Student: The target is a DUF211 domain-containing protein from Candidatus Nanohaloarchaeota archaeon SVXNc: MSKLRRVVLDVLKPHDPEILEFAQKTSELEGVKGTNTTLVENEKDVEKIKITVEGDGFSFEKVKETVENLGGSIHGIDQAICGERLVEEVSTPQD

The starting minibinder is: SSLLAKVREILEDFDLSEARKAEVMRIAEEQAGKIANAPKEEKGALKEEAKAVFAEELKDNKKLADRIHLAIHTAYQRWKKAGGKNAEKYFIQ

The predicted pose of the binder on its target:
């Protein structure tokens, strides 16, 4: 069993609903401890947002379903962390 | 409005040659037709394929690609919320 601890999503959405509703609905999901939604770019008919979901073994499919039912479309996944703990990205001398 | 009607509207917001607009519309007609004519359970995968087709076709115009990506998603969502009926209305007409 691989527990999903964090996913960072690039999402395209219409102007409604507001980013607040995305944060609220995803944070209500089982296993989710919190969600951050950040407006990245605001264009005609499209908002680009970043959604970070953290928790203790939540379902990616339920996060996706929630986002899609609000009218958002997942354009990309920038980060995924699985396992018993959060393993953060580390910098190396060549960074 | 349908996916095709929305793509026509979107194209008018960009400074494109008539030939390029026609090319994008031909691709949109092909993709909308595939989605509309497929069984219900296959339409979800086909709308994702359509998004990928436009991502590649329009890699030199990210704003246009993003607009069409959301248009595809929205048409699918409207069709699904309508009970998964009348696909031609949501994708073609």
């Amino acid at each position: 069993m691989s527990k999903l601890r964090r996913v960072v999503l690039d999402v395209l959405k219409p102007h409604d609903p507001e980013i607040l509703e995305f944060a609220q609905k995803t944070s209500e999901l089982e296993g989710v401890k919190g969600t951050n939604t950040t407006l990245v770019e605001n264009e005609k008919d499209v908002e680009k947002i970043k959604i970070t979901v953290e928790g203790d073994g939540f379902s990616f499919e339920k996060v996706k379903e929630t986002v899609e039912n609000l009218g958002g479309s997942i354009h990309g996944i920038d980060q995924a962390i699985c396992g018993e703990r959060l393993v953060e990205e580390v910098s190396t001398p060549q960074d | 409005s349908s996916l095709l009607a929305k793509v026509r509207e979107i194209l008018e917001d960009f400074d494109l040659s008539e030939a390029r607009k026609a090319e994008v519309m031909r691709i949109a007609e092909e993709q909308a037709g595939k989605i509309a004519n497929a069984p219900k359970e296959e339409k979800g995968a086909l709308k994702e394929e359509a998004k990928a087709v436009f991502a590649e076709e329009l890699k030199d115009n990210k704003k246009l690609a993003d607009r069409i990506h959301l248009a595809i998603h929205t048409a699918y969502q409207r069709w699904k919320k309508a009970g998964g009926k009348n696909a031609e209305k949501y994708f073609i007409q």

How does it sit?

Tutor: All structures and outcomes here are computed predictions, untested by experiment. The binder's fourth helix lies across the target, with Asp66, His69, Leu70 and His73 along the contact face. Binder Lys6 and Arg67 form salt bridges with target Asp45, and binder Asp13 with target Lys44. Each candidate mutates the binder and is compared with the reference, the best design so far.

Student: Binder Leu70 rests against target Lys13, Pro14 and Val46. Does L70I weaken predicted binding?

Tutor: Yes, greatly, and no reliable pose emerges. Isoleucine is just as hydrophobic but branches nearer the backbone, so shape probably matters here.

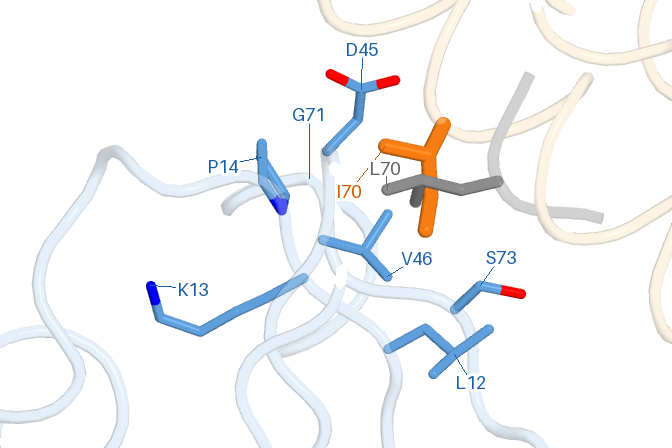
L70I near target Lys13, Pro14 and Val46, with the old side chain gray, the new orange and target residues blue. These views use one predicted model apiece and draw its polar contacts as dashes; only those that persist from model to model count as bonds in the text.

Student: Binder Asp13 pairs with target Lys44, and Lys62 sits near target Lys48. Asp66 contacts target Leu12, Lys48 and His75, close to acidic Glu43. Is D13S+K62E+D66E a predicted gain, loss or neutral?

Tutor: A large loss, with no dependable placement. Removing a salt bridge or lengthening an acid near Glu43 could hurt, but the effects are inseparable.

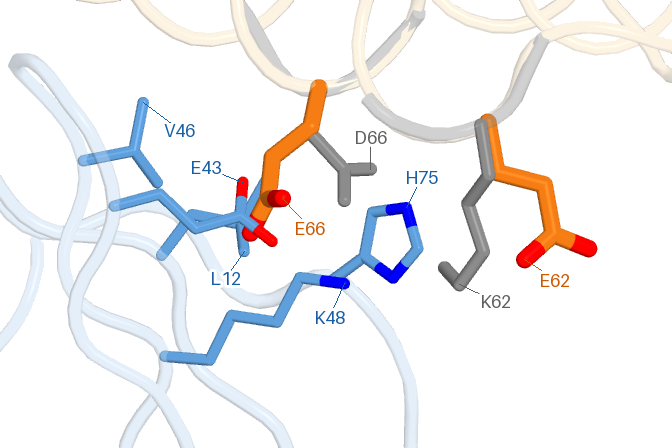
D66E and K62E overlaid on the reference pose, near target Glu43 and Lys48.

Student: D66N+Q77L neutralizes that same aspartate and replaces a glutamine grazing target Glu68 and Asn69. Which way does predicted binding move?

Tutor: Upward, making this the reference. Asn66 keeps only target Leu12, while Leu77 settles against target Asn69. Binder His73 gains contacts with target Glu68 and Gly71, though binder His69 loses contacts. Either mutation could be responsible.

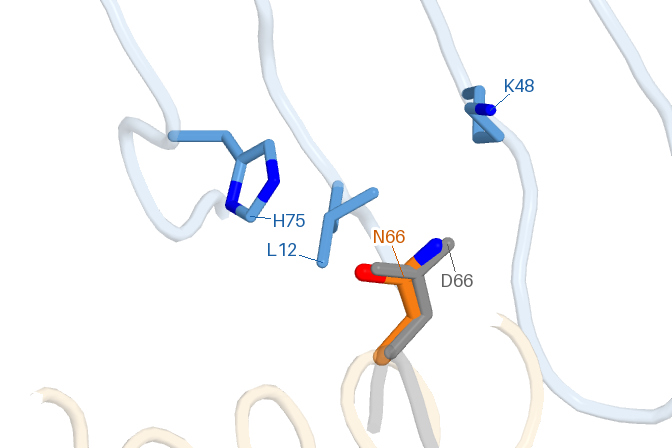
D66N near target Leu12, Lys48 and His75.

Student: Binder Lys51 hydrogen-bonds to target Ser73, Lys63 leans on target Glu43, and Leu70 meets target Pro14 and its neighbors. Is K51H+K63L+L70Q expected to weaken binding?

Tutor: Yes, severely, and the pose becomes uncertain. Polar glutamine in leucine's hydrophobic seat is one suspect among the mutations.

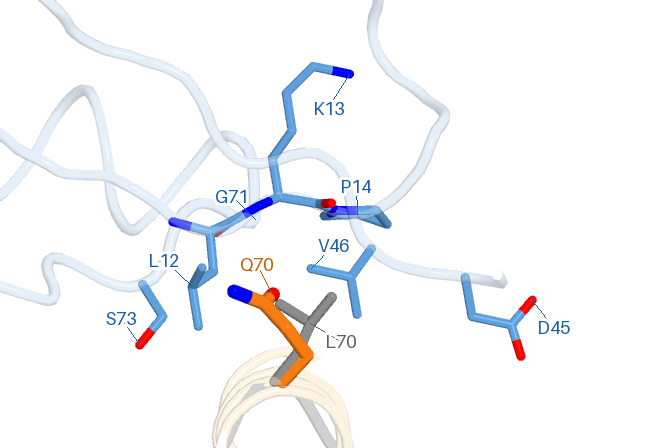
L70Q overlaid on the reference pose, near target Lys13, Pro14 and Val46.

Student: How would you label K51I, which gives up that hydrogen bond to target Ser73?

Tutor: A predicted gain, and the new reference. Ile51 only brushes the serine, but binder His69 recovers its hydrogen bond there and its contact with target Leu12. Binder Asn66 also bonds to target His75. Perhaps the lysine competes with His69 for the serine.

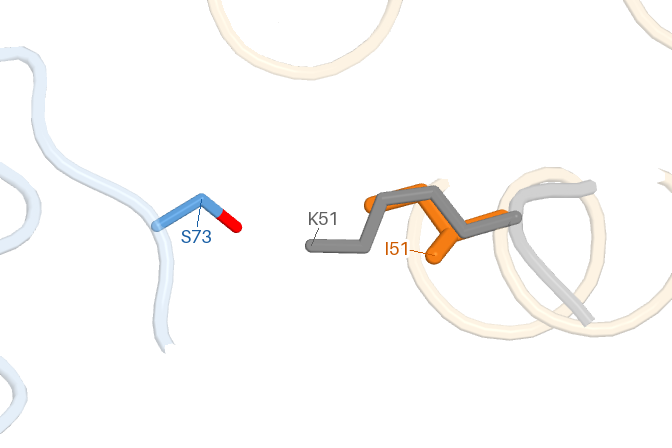
K51I beside target Ser73.

Student: Binder Glu48 lies near another acid, target Glu68. Where does E48Q take predicted binding?

Tutor: It stays about flat, so the reference stands. Gln48 has no lasting contact, and the apparent repulsion seems to cost little.

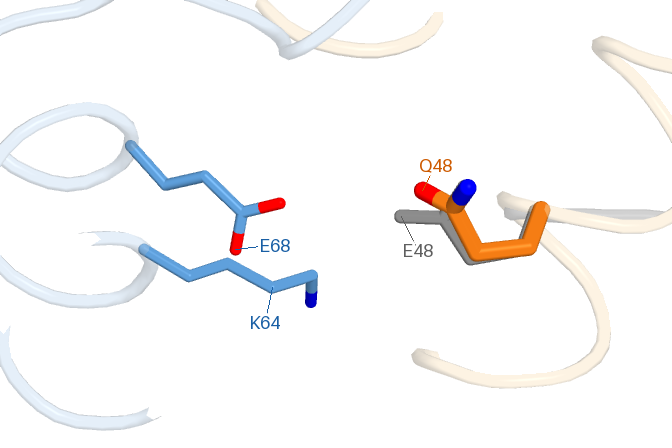
E48Q with target Lys64 and Glu68.

Student: Binder His73 hydrogen-bonds to the target backbone at Glu68 and Gly72, and Leu77 touches target Asn69. Does H73Y+L77E lower predicted affinity?

Tutor: Yes, sharply, leaving no trustworthy pose. Tyrosine may be too long for those bonds, and glutamate brings negative charge toward target Glu68.

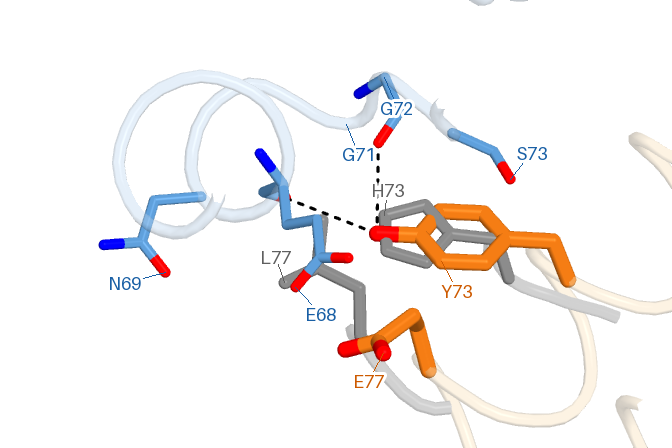
H73Y and L77E near target Glu68, Asn69 and Gly72.

Student: E48H+L70F changes the acid near target Glu68 and the leucine on target Pro14. Gain, loss or neutral?

Tutor: A large predicted loss, without a credible pose. Since position 48 tolerates glutamine, the bulky phenylalanine is the likelier cause, though histidine isn't cleared.

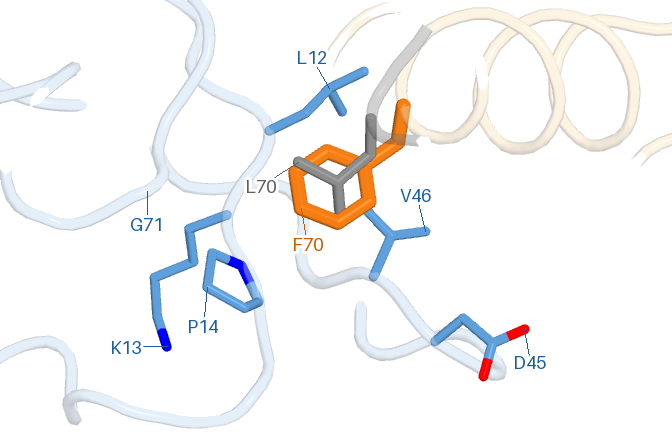
L70F near target Lys13, Pro14 and Val46.

Student: Binder Asn66 touches target Leu12 and bonds to His75. Which direction does the reversion N66D send binding?

Tutor: Essentially nowhere in the prediction, and Asn66 stays. Aspartate keeps Leu12 and trades the hydrogen bond for a salt bridge with target Lys48, apparently an even exchange.

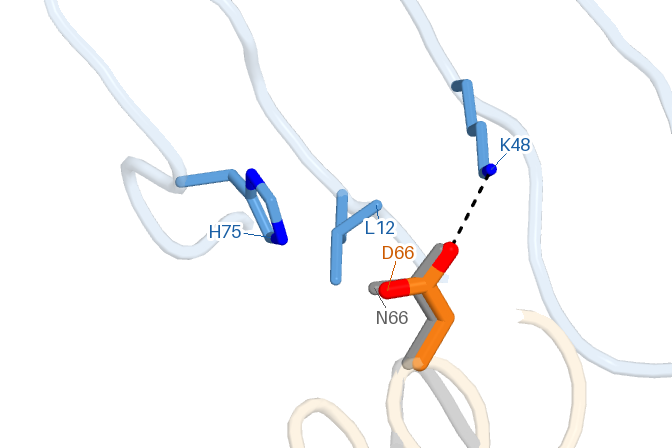
N66D near target Leu12, Lys48 and His75.

Student: N66D+L77Q also reverts the leucine on target Asn69. Is predicted binding weaker?

Tutor: Yes, weaker. Asp66 pairs with target Lys48 but neighbors Glu43. Gln77 shifts to target Glu68, and binder His73 loses its bond to that residue's backbone. With N66D alone neutral, Leu77 looks like the useful half of the earlier pair.

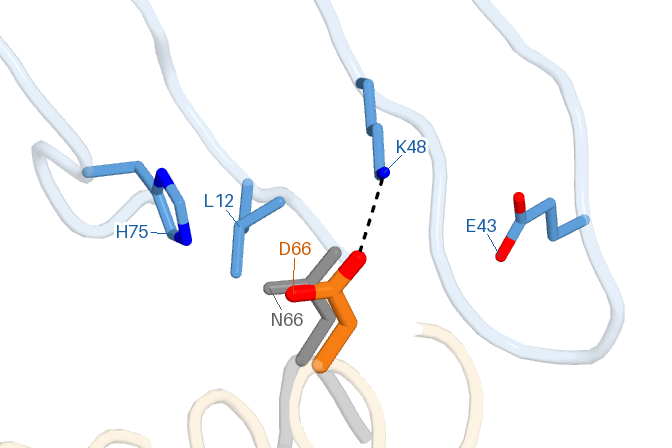
N66D near target Leu12, Glu43 and Lys48.

Student: Binder Arg67 lies along target Lys44 and Val46 and pairs with Asp45, while Leu70 shares Val46. What label does R67I+L70R get?

Tutor: A heavy predicted loss, with no convincing placement. It removes a salt bridge and puts positive charge near target Lys13, and either might be enough.

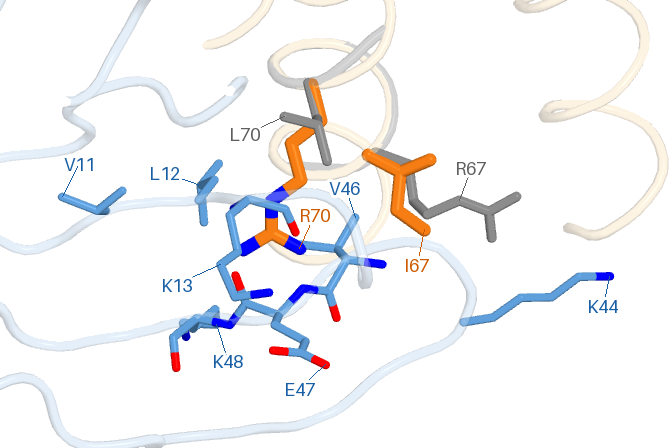
L70R and R67I overlaid on the reference pose, near target Lys13, Lys44 and Val46.

Student: L70Q+H73Y replaces the leucine on target Pro14 and the histidine bonded to the target backbone. Which way is binding expected to go?

Tutor: Far downward, again without a reliable pose. Each mutation appears in an earlier poor candidate, but never alone, so the blame stays unassigned.

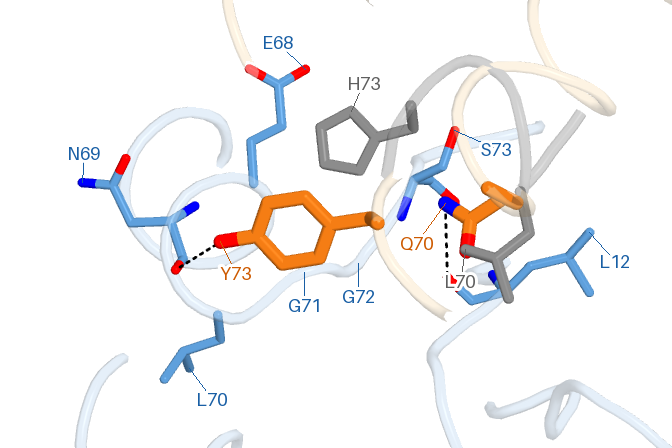
L70Q and H73Y near target Leu12, Glu68 and Gly72.

Student: Binder Ile51 skims target Ser73, Lys80 skims target Asn69, and Leu70 holds its usual patch. Does I51L+L70I+K80M weaken modelled binding?

Tutor: Yes, by a lot. Leu51 and Met80 make no stable contact. Ile70 keeps the patch and adds target Leu12, but binder Asn66 and His69 both lose target His75. Isoleucine may nudge the helix out of alignment.

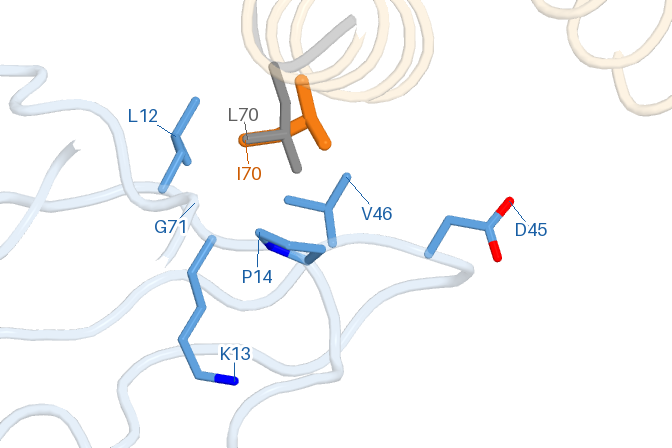
L70I near target Leu12, Lys13, Pro14 and Val46.

Student: Binder Phe14, Phe54 and Lys62 have no persistent target contact in this reference. Is F14S+F54L+K62E a gain, a loss or neutral?

Tutor: A predicted gain, and it becomes the reference. The new residues also stay clear of the target, while binder Asn66 now bonds to target Glu43 and touches Val46. The binder's own packing may shift, but the contacts don't reveal which mutation helps.

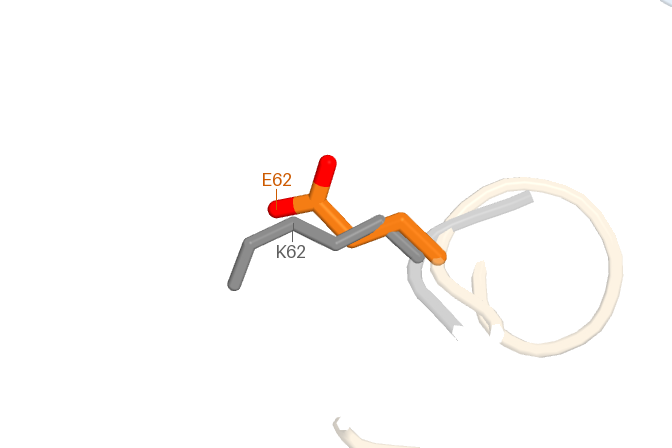
K62E, with no target residue close enough to draw.

Student: N66D+L70M changes that asparagine and the leucine on target Lys13, Pro14 and Val46. Where does predicted binding go?

Tutor: Steeply down. Asp66 engages target Lys48 and His75 but faces Glu43 with like charge. Met70 reaches target Leu12 and loses Pro14. Given the earlier neutral N66D, I suspect methionine, although Asn66 now has different partners.

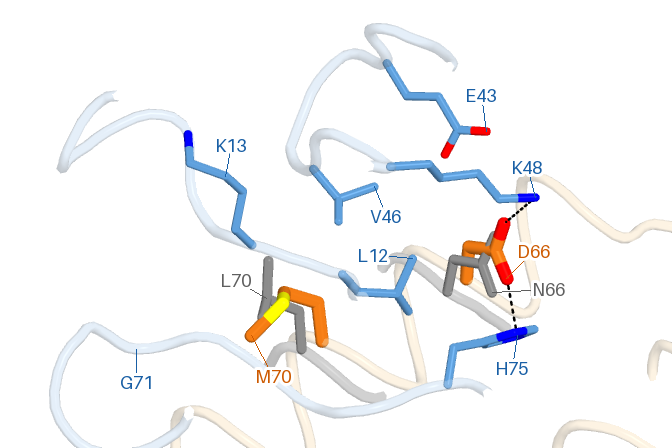
L70M and N66D near target Leu12, Glu43, Val46 and Lys48.

Student: Binder Asp13 pairs with target Lys44, Arg67 with target Asp45, and Lys81 bonds to the backbone of target Asn69. Is D13E+R67G+K81F predicted to bind more weakly?

Tutor: Yes, much more weakly. Glu13 preserves its salt bridge, Phe81 touches Asn69 without the hydrogen bond, and Gly67 scarcely reaches target Val46. Glycine sheds arginine's contacts and tends to destabilize helices, so it plausibly contributes.

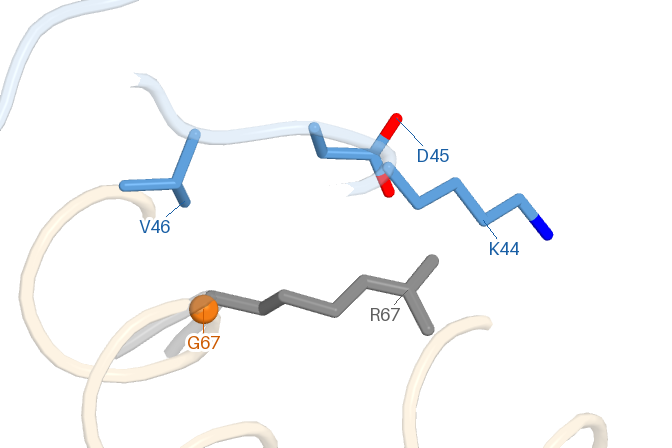
R67G near target Lys44, Asp45 and Val46.

Student: How do you label R67W, replacing just that arginine along target Lys44, Asp45 and Val46?

Tutor: A predicted loss. Trp67 retains only Val46, and binder Asn66 loses target Glu43 and Val46. Bulk apparently cannot substitute for arginine's reach and charge.

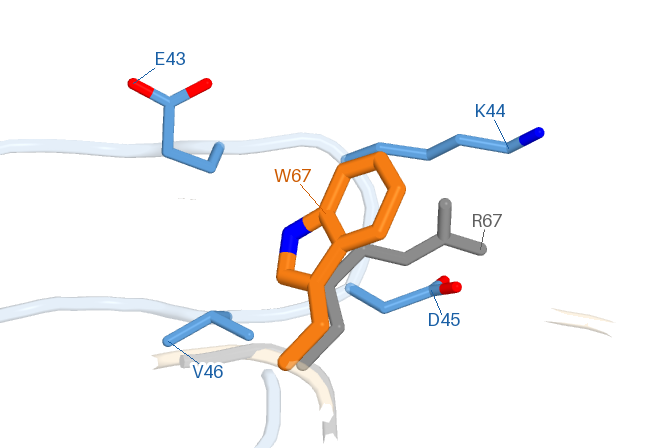
R67W near target Lys44, Asp45 and Val46.

Student: Binder Leu77 rests on target Asn69. Which direction does predicted binding take with L77R?

Tutor: Strongly downward. Arg77 bonds to the target backbone at Glu68 and Asn69 and touches Gly71. Yet binder Asn66 loses target Glu43 and Val46, and binder His69 loses its packing against target Ser73. Accommodating arginine may disturb the rest of the helix.

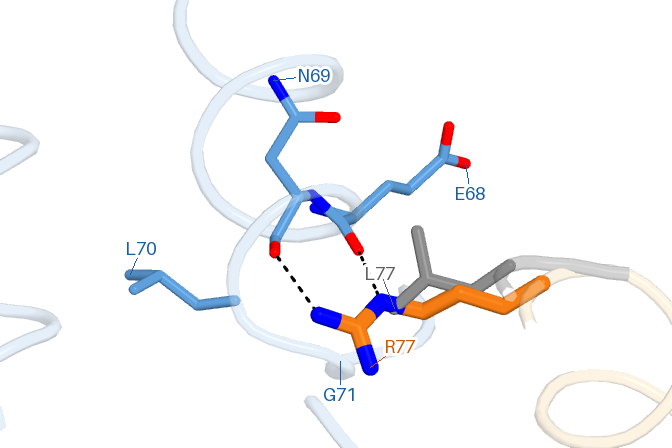
L77R near target Glu68, Asn69 and Gly71.

Student: Which design comes out best?

Tutor: The one carrying F14S+K51I+F54L+K62E+D66N+Q77L, with a confident modelled interface and far better predicted binding than the start: SSLLAKVREILEDSDLSEARKAEVMRIAEEQAGKIANAPKEEKGALKEEAIAVLAEELKDNEKLANRIHLAIHTAYLRWKKAGGKNAEKYFIQ

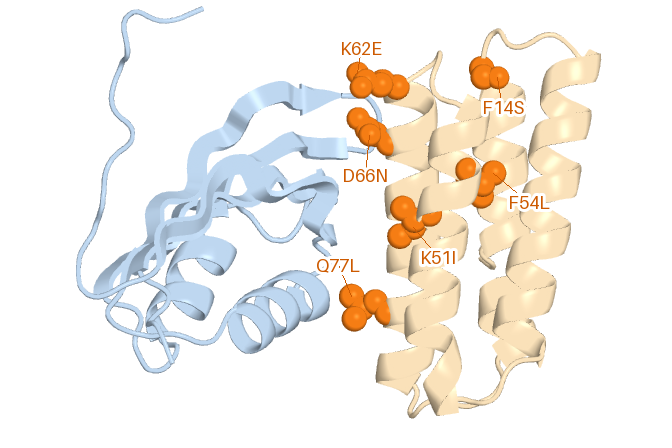
The final complex, target pale blue and binder pale orange, with side chains that differ from the start as orange spheres.

Student: So what does this target want from a binder?

Tutor: The predictions favor a helix with leucine at 70, fitted against target Lys13, Pro14 and Val46. Every candidate replacing it fares far worse, though only isoleucine is tried alone. They favor Arg67 paired with target Asp45, and Leu77 on target Asn69 over polar or charged alternatives.

Binder His69 and His73 supply hydrogen bonds to target Ser73 and the nearby backbone, though neither is tested alone. Position 51 prefers isoleucine to lysine, and 66 suits a short polar residue, asparagine or aspartate. Salt bridges from binder Lys6, Asp13, Lys47, Glu48 and Lys63 line the edges.

The predictions argue against reshaping Leu70, removing Arg67's charge, or adding hydrogen bonds at 77 at the expense of contacts along the rest of the helix.